How can a binder grip a surface where oily side chains lie beside charged ones? Covering nonpolar groups frees them from water, but covering a charge costs energy unless a partner replaces the water it loses. A nanobody (VHH) meets this problem on the helices and loops of an Ada DNA repair metal-binding domain-containing protein from a Hyphomicrobiales bacterium. All structures and binding effects here are computed, and none is measured in a laboratory.

The target sequence: MQKETTIDENDPRWLSVLARENLGVPPFLYAVKTMGIYCLIGCSSRAPLLKNVEFFDLPEQAEQAGHRACKKCKPNQNWKSHTLKVLGLFK

The starting nanobody: QVQLQESGGGLVQAGGSLRLSCAASGNISSIYIMGWYRQAPGKEREFVAAILSDGEAYYADSVKGRFTISRDNAKNTVYLQMNSLKPEDTAVYYCASKGGYYWGQGTQVTVSS

The predicted pose of the binder on its target:
């Protein structure tokens, strides 16, 4: 059974995806369903369409949903450092 | 989504010790980072300590060497062991998840000289 997530254009996570910058929301990952990849905020990959985006709290959740780590931003390797930067906690 | 309940605060003499506890409930699969912040009267809330799900810990400079954060994954509980307490440590201590996006109600710690 497929879980449906309703995301509108005002969702701060979606706005962060468009801005390529975390806009003050808890750290998260986004997946591009049509590509089967998941990414960190700030990834240089082509911006997705809203209808194709799905959000996750942890890399393993995105992988359990069938997505693979983006080769540009490498979220499986960089999740920890990304989270610490978003929260203002280096290293 | 995540509910946090602090305990362990109180009145203690300078040089003494206290152990704070924070129990987390709700959707715990989203708990990657938990921690402690504090707020003294008339001051802004400040970071104290954080612990990641893998056990790595981070501390504010003002508490390094005196405070230890730890995590009991079986109990979904985070602890803050506070040793060598100083009057400057007097504050309301808040348990937080996701780096302060979710907060508990706070527990008062008062260190008398």
């Amino acid at each position: 059974m497929q879980k449906e997530t309703t995301i509108d254009e005002n969702d701060p996570r979606w706005l962060s995806v468009l801005a390529r910058e975390n806009l003050g929301v808890p750290p998260f990952l986004y997946a591009v369903k049509t590509m089967g990849i998941y990414c960190l905020i700030g990834c240089s990959s082509r911006a997705p369409l809203l209808k194709n985006v799905e959000f996750f709290d942890l890399p393993e959740q995105a992988e359990q949903a069938g997505h693979r780590a983006c080769k540009k931003c490498k979220p499986n390797q960089n999740w920890k450092s990304h989270t610490l930067k978003v929260l203002g906690l280096f290293k | 989504q995540v509910q946090l309940q602090e305990s362990g605060g109180g009145l203690v003499q300078a040089g003494g010790s206290l152990r704070l506890s924070c129990a987390a409930s709700g959707n715990i699969s989203s708990i990657y980072i938990m921690g402690w912040y504090r707020q003294a009267p008339g001051k802004e809330r400040e970071f104290v300590a954080a612990i990641l799900s893998d056990g790595e810990a981070y501390y504010a400079d003002s508490v390094k060497g005196r405070f230890t954060i730890s995590r009991d994954n079986a109990k979904n509980t985070v602890y803050l062991q506070m040793n060598s307490l100083k009057p400057e440590d007097t504050a309301v201590y808040y348990c937080a998840s996701k780096g302060g996006y979710y907060w508990g109600q706070g527990t008062q710690v008062t260190v008398s000289s």

Numbering is sequential along each chain, not by an antibody scheme. Each step is compared with the parent sequence, the best design so far.

What follows from changing the binder's glutamate 56 to leucine in CDR2 and glycine 99 to serine in CDR3? Predicted affinity is lower. Glu56 forms a salt bridge with target Lys80, which leucine cannot do, while Gly99 only grazes target Leu87. The variant has no reliable modelled pose, so blaming the lost charge is an inference.

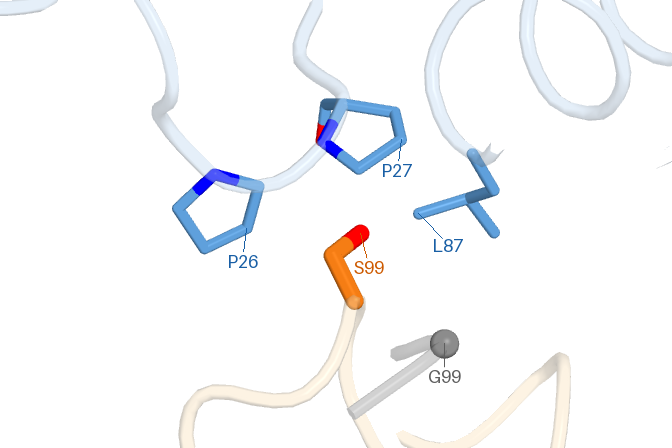
Binder glycine 99 to serine near target Pro26, Pro27 and Leu87, with the old residue gray, the new orange and the target blue. Only one of the repeated predictions is pictured each time, with dashes for its possible hydrogen bonds; the description keeps to bonds found in a majority of the models.

How does the binder fare with tyrosine 32 to tryptophan in CDR1 and tyrosine 58 to leucine in CDR2? It underperforms in silico. Tyr32 rests against target Leu58, Trp79 and Thr83, and Tyr58 against target Leu84. The new contacts are uncertain, but a larger ring at one site or a missing ring at the other could spoil the fit.

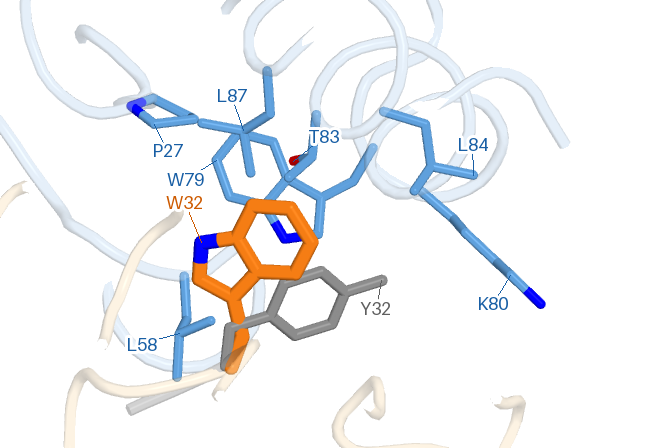
Binder tyrosine 32 to tryptophan, with target Leu58, Trp79 and Thr83.

What about tyrosine 32 to leucine with tyrosine 58 to phenylalanine? The pair is expected to reduce affinity. Both replacements are nonpolar, yet the binder loses a ring beside target Trp79 and a hydroxyl from the residue meeting target Leu84. Without a trustworthy pose, either loss could be responsible.

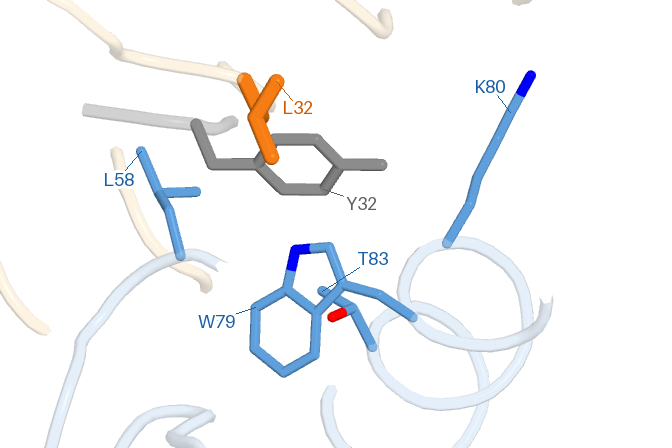
Binder tyrosine 32 to leucine, with target Leu58, Trp79, Lys80 and Thr83.

What is the effect of tyrosine 32 to glutamine plus tyrosine 58 to leucine? The result is a poorer predicted binder. Its placement is unresolved, though a flexible polar amide plausibly covers target Leu58 and Trp79 less well than a ring does. The other substitution may also disturb packing on target Leu84.

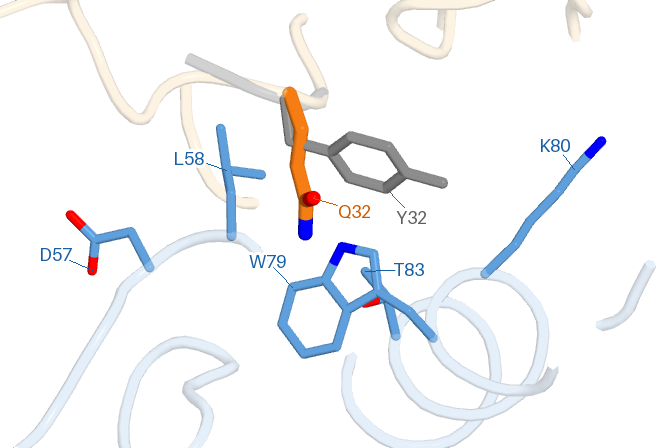
Binder tyrosine 32 to glutamine, with target Asp57, Leu58 and Trp79.

Where does a step combining serine 29 to glycine in CDR1 with glutamate 56 to methionine lead? It lowers predicted affinity. Ser29 only brushes target Leu58 and Gln61, but glycine may loosen its loop, and methionine offers no charge to target Lys80. No dependable pose emerges to support either explanation.

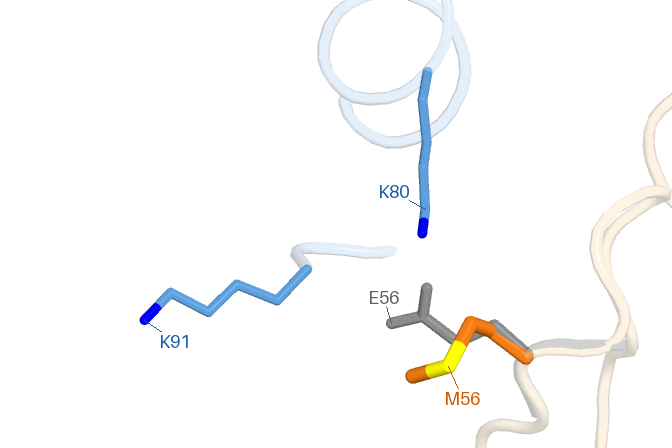
Binder glutamate 56 to methionine, with target Lys80 and Lys91.

How do tyrosine 58 to phenylalanine and, in CDR3, tyrosine 101 to glutamine compare with the parent sequence? They underperform in silico. Phenylalanine retains a ring for target Leu84, whereas glutamine removes the one lying on target Pro26. Aromatic faces often pair well with proline, but this variant cannot be placed reliably, and the lost hydroxyl at 58 may matter too.

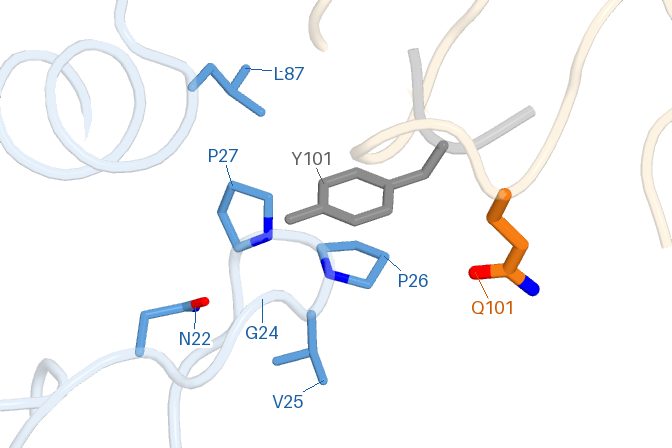
Binder tyrosine 101 to glutamine, with target Gly24, Val25 and Pro26.

What comes of leucine 52 to isoleucine in CDR2 with glycine 99 to tyrosine? Affinity is expected to fall. Leu52 lies against target Lys80, and isoleucine branches closer to the backbone, while tyrosine adds considerable bulk near target Leu87. Either could alter the fit, although the new geometry is uncertain.

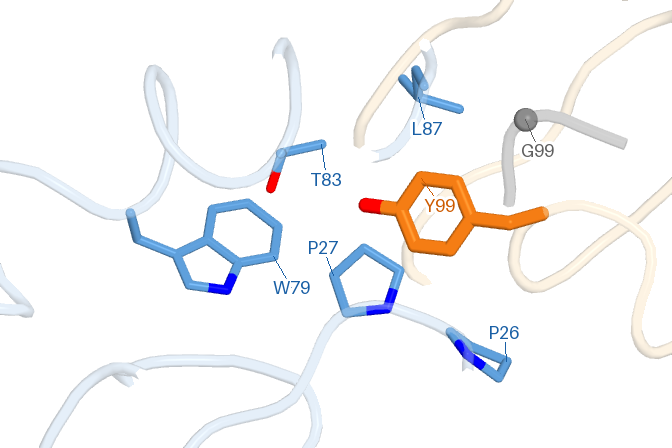
Binder glycine 99 to tyrosine, with target Pro26, Pro27 and Leu87.

And tyrosine 32 to proline with glutamate 56 to arginine? This variant is a poorer predicted binder. Proline removes the ring beside target Trp79 and constrains the backbone, while arginine brings positive charge to a position that faces target Lys80. Both are plausible costs, with no firm pose to confirm them.

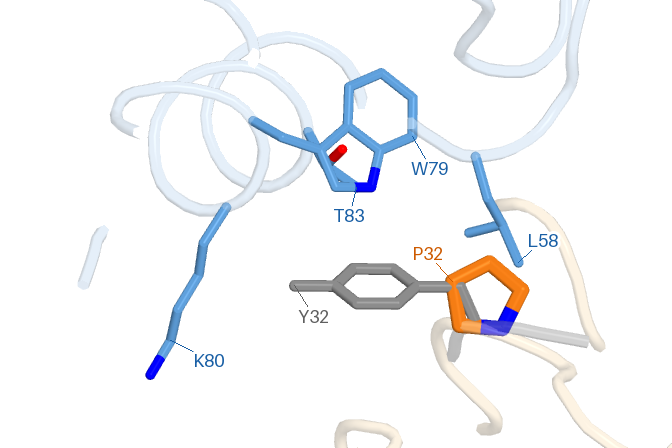
Binder tyrosine 32 to proline, with target Leu58, Trp79 and Thr83.

What do alanine 50 to isoleucine and glutamate 56 to tryptophan, both in CDR2, do together? Predicted affinity is about unchanged. Ile50 turns a glancing contact with target Leu89 into packing, and Trp56 trades the salt bridge for packing against target Lys80 and Leu84. The binder also shifts: its Tyr32 gains target Asp57 and loses Thr83, its Ile33 moves from target Leu87 to Pro27, and its Ser30 leaves target Asp57. Gains and losses appear to cancel, and the starting nanobody remains the parent sequence.

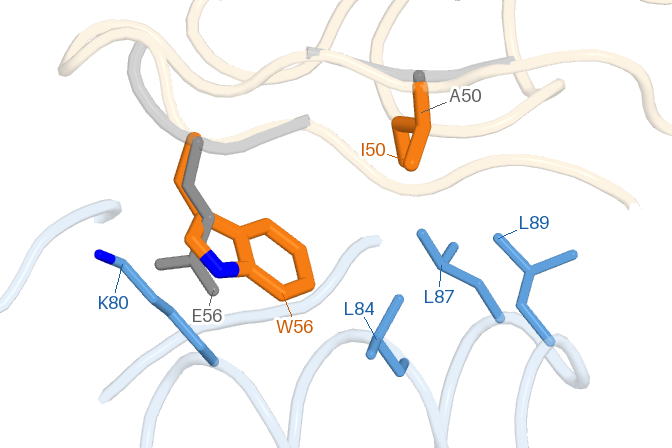
Binder glutamate 56 to tryptophan and alanine 50 to isoleucine, with target Lys80, Leu84 and Leu89.

What happens with isoleucine 33 to valine in CDR1 and leucine 52 to glutamine? These substitutions are expected to reduce affinity. Valine shortens the side chain that reaches target Leu87, and glutamine makes the one against target Lys80 polar. Lost nonpolar contact is a reasonable guess, though the variant's position is unresolved.

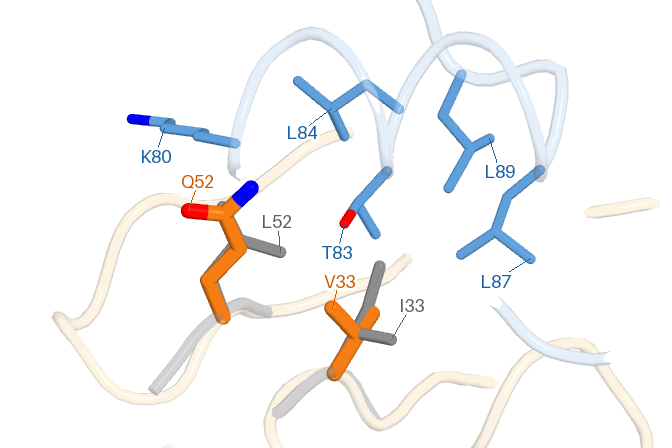
Binder isoleucine 33 to valine and leucine 52 to glutamine, with target Lys80 and Leu87.

How does the binder respond to serine 29 to isoleucine with leucine 52 to phenylalanine? Predicted affinity is higher. Where Leu52 meets only target Lys80, Phe52 spreads across Trp79, Lys80, Thr83 and Leu84 on the target helix. Ile29 finds no stable partner, and binder Ser30 and Lys98 lose their contacts with target Asp57. The broad ring is the likelier cause, although this step does not isolate it. Both substitutions are carried forward.

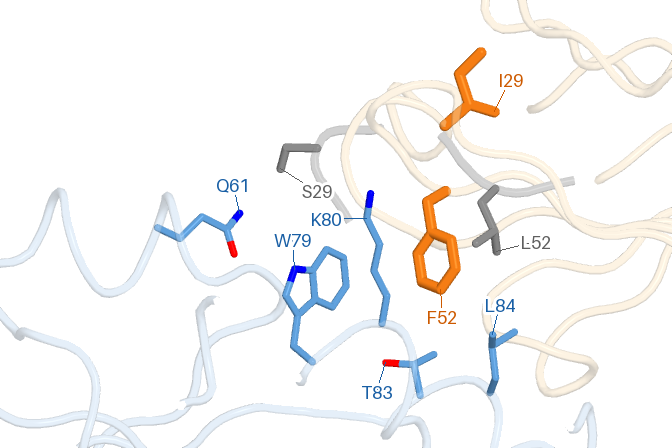
Binder leucine 52 to phenylalanine and serine 29 to isoleucine, with target Gln61, Trp79, Lys80, Thr83 and Leu84.

What results from lysine 98 to asparagine and tyrosine 101 to arginine, both in CDR3? The variant outperforms in silico and becomes the parent sequence. Lys98 rests on target Pro26, which Asn98 only skims. Tyr101 by now lies against target Gly24, Val25, Pro26 and Leu87, with a hydrogen bond to the Val25 backbone. Arg101 keeps Pro26 and forms a salt bridge with target Asp57, despite approaching the like charge of target Arg13.

Elsewhere, binder Glu56 gains packing and a salt bridge with target Lys91, Tyr58 reaches target Leu89, and Phe52 leaves target Trp79. The new charge pairing may outweigh the lost contacts, but neither substitution can take sole credit.

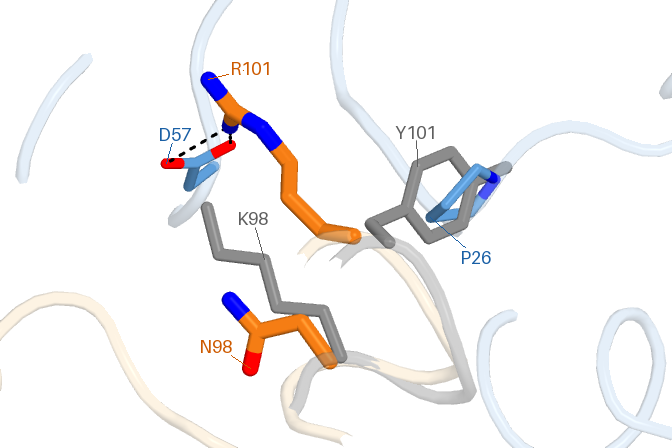
Binder tyrosine 101 to arginine and lysine 98 to asparagine, with target Pro26 and Asp57.

What about phenylalanine 52 to tyrosine with tyrosine 58 to serine? Predicted affinity is far lower. Serine is probably too small to replace a ring spanning target Leu84, Leu89 and Lys91, and the added hydroxyl at 52 may fit poorly by target Lys80 and Thr83. The variant's own contacts cannot be assigned.

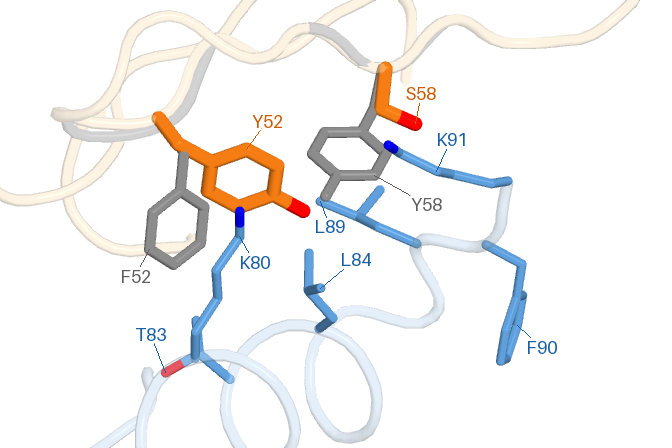
Binder phenylalanine 52 to tyrosine and tyrosine 58 to serine, with target Lys80, Thr83, Leu84 and Leu89.

How do glycine 99 to threonine and arginine 101 to tyrosine fare? They make a much poorer predicted binder. Restoring tyrosine removes the charge paired with target Asp57, and threonine adds a branched side chain where glycine skirts target Pro26 and Leu87. No convincing pose is available, and both may contribute.

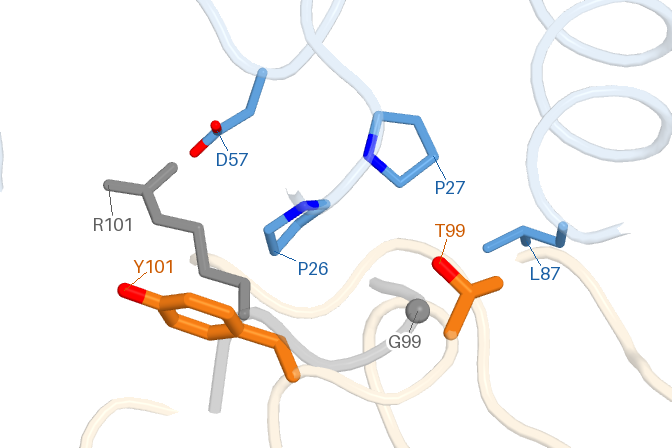
Binder arginine 101 to tyrosine and glycine 99 to threonine, with target Pro26, Asp57 and Leu87.

What follows from glutamate 56 to phenylalanine with tyrosine 58 to threonine? This step is expected to reduce affinity greatly. Phenylalanine cannot keep the salt bridges to target Lys80 and Lys91, and threonine offers less surface to target Leu84 and Leu89. These costs are inferred from the parent sequence, since the variant's pose is uncertain.

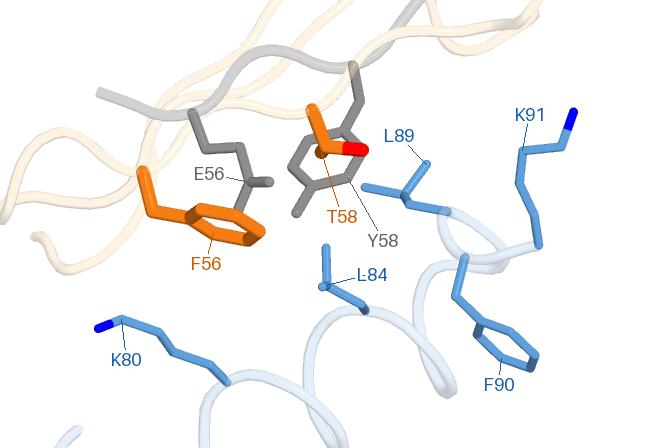
Binder tyrosine 58 to threonine and glutamate 56 to phenylalanine, with target Lys80, Leu84, Leu89 and Lys91.

What is the effect of isoleucine 31 to phenylalanine and isoleucine 33 to leucine, both in CDR1? Predicted affinity is far higher, and both join the parent sequence. Their own contacts do not explain this: position 31 has no lasting target contact before or after, and Leu33 only grazes target Thr83 and Leu87, whereas Ile33 packs against Leu87. Elsewhere, binder Ile29 settles on target Leu58 and Gln61, and Tyr58 gains target Phe90. Binder Tyr32 loses target Thr83 and a hydrogen bond to the target's Pro27 backbone. The pair may act indirectly, by reshaping CDR1.

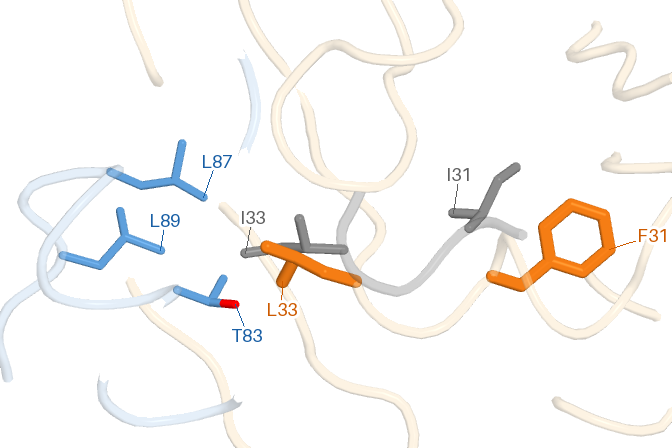
Binder isoleucine 33 to leucine and isoleucine 31 to phenylalanine, with target Thr83, Leu87 and Leu89.

Where do asparagine 98 to phenylalanine and glycine 99 to asparagine lead? The variant underperforms in silico by a wide margin and is set aside. Phe98 lands on target Leu89, whereas Asn98 lightly touches target Pro26, Pro27 and Leu58. Position 99 remains in slight contact only. The binder shifts, parting Ile29 from target Gln61 and Phe52 from target Thr83, and Glu56 stops packing on target Lys91. The new contact seems to come at the expense of the wider fit.

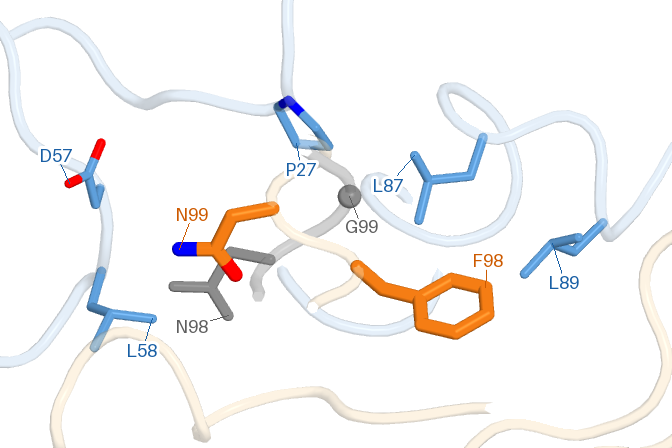
Binder asparagine 98 to phenylalanine and glycine 99 to asparagine, with target Pro27, Leu58 and Leu89.

The best design overall carries Ile29, Phe31, Leu33, Phe52, Asn98 and Arg101. It is a far better predicted binder than the start, with a confidently modelled interface.

Its sequence: QVQLQESGGGLVQAGGSLRLSCAASGNIISFYLMGWYRQAPGKEREFVAAIFSDGEAYYADSVKGRFTISRDNAKNTVYLQMNSLKPEDTAVYYCASNGGRYWGQGTQVTVSS

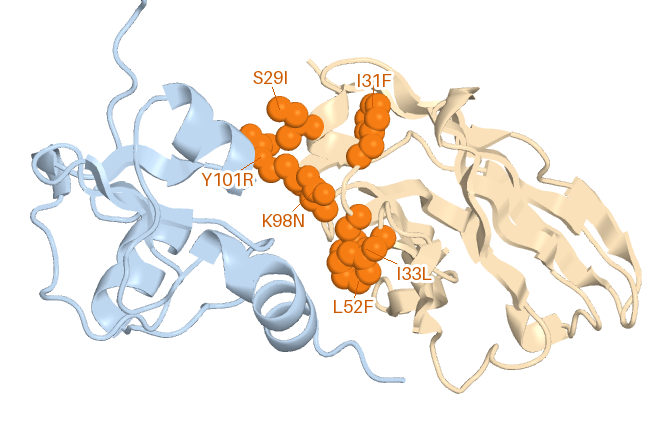
The whole final complex, with the target pale blue, the binder pale orange and side chains that differ from the start as orange spheres.

Against this target, the predictions favor broad nonpolar packing bordered by complementary charges. In CDR2, that means phenylalanine at 52 against target Lys80, Thr83 and Leu84, and tyrosine at 58 across target Leu84, Leu89, Phe90 and Lys91. The binder's framework Phe47 also covers Leu89. In CDR1, Tyr32 meets target Leu58 and Trp79, and Ile29 reaches target Leu58 and Gln61 once Phe31 and Leu33 are present. The favored charges are acidic at binder 54 and 56, for target Lys80, and arginine at 101, for target Asp57. The backbone of binder Ala57 adds a hydrogen bond to target Lys91.

The predictions disfavor variants that replace binder Tyr32 or Tyr58, give Gly99 a side chain, or put a polar group at 52. Variants lacking Glu56 also fall behind, except for tryptophan paired with Ile50, which roughly breaks even. Because every step changes two residues, these preferences are firmer for the combinations than for any single position.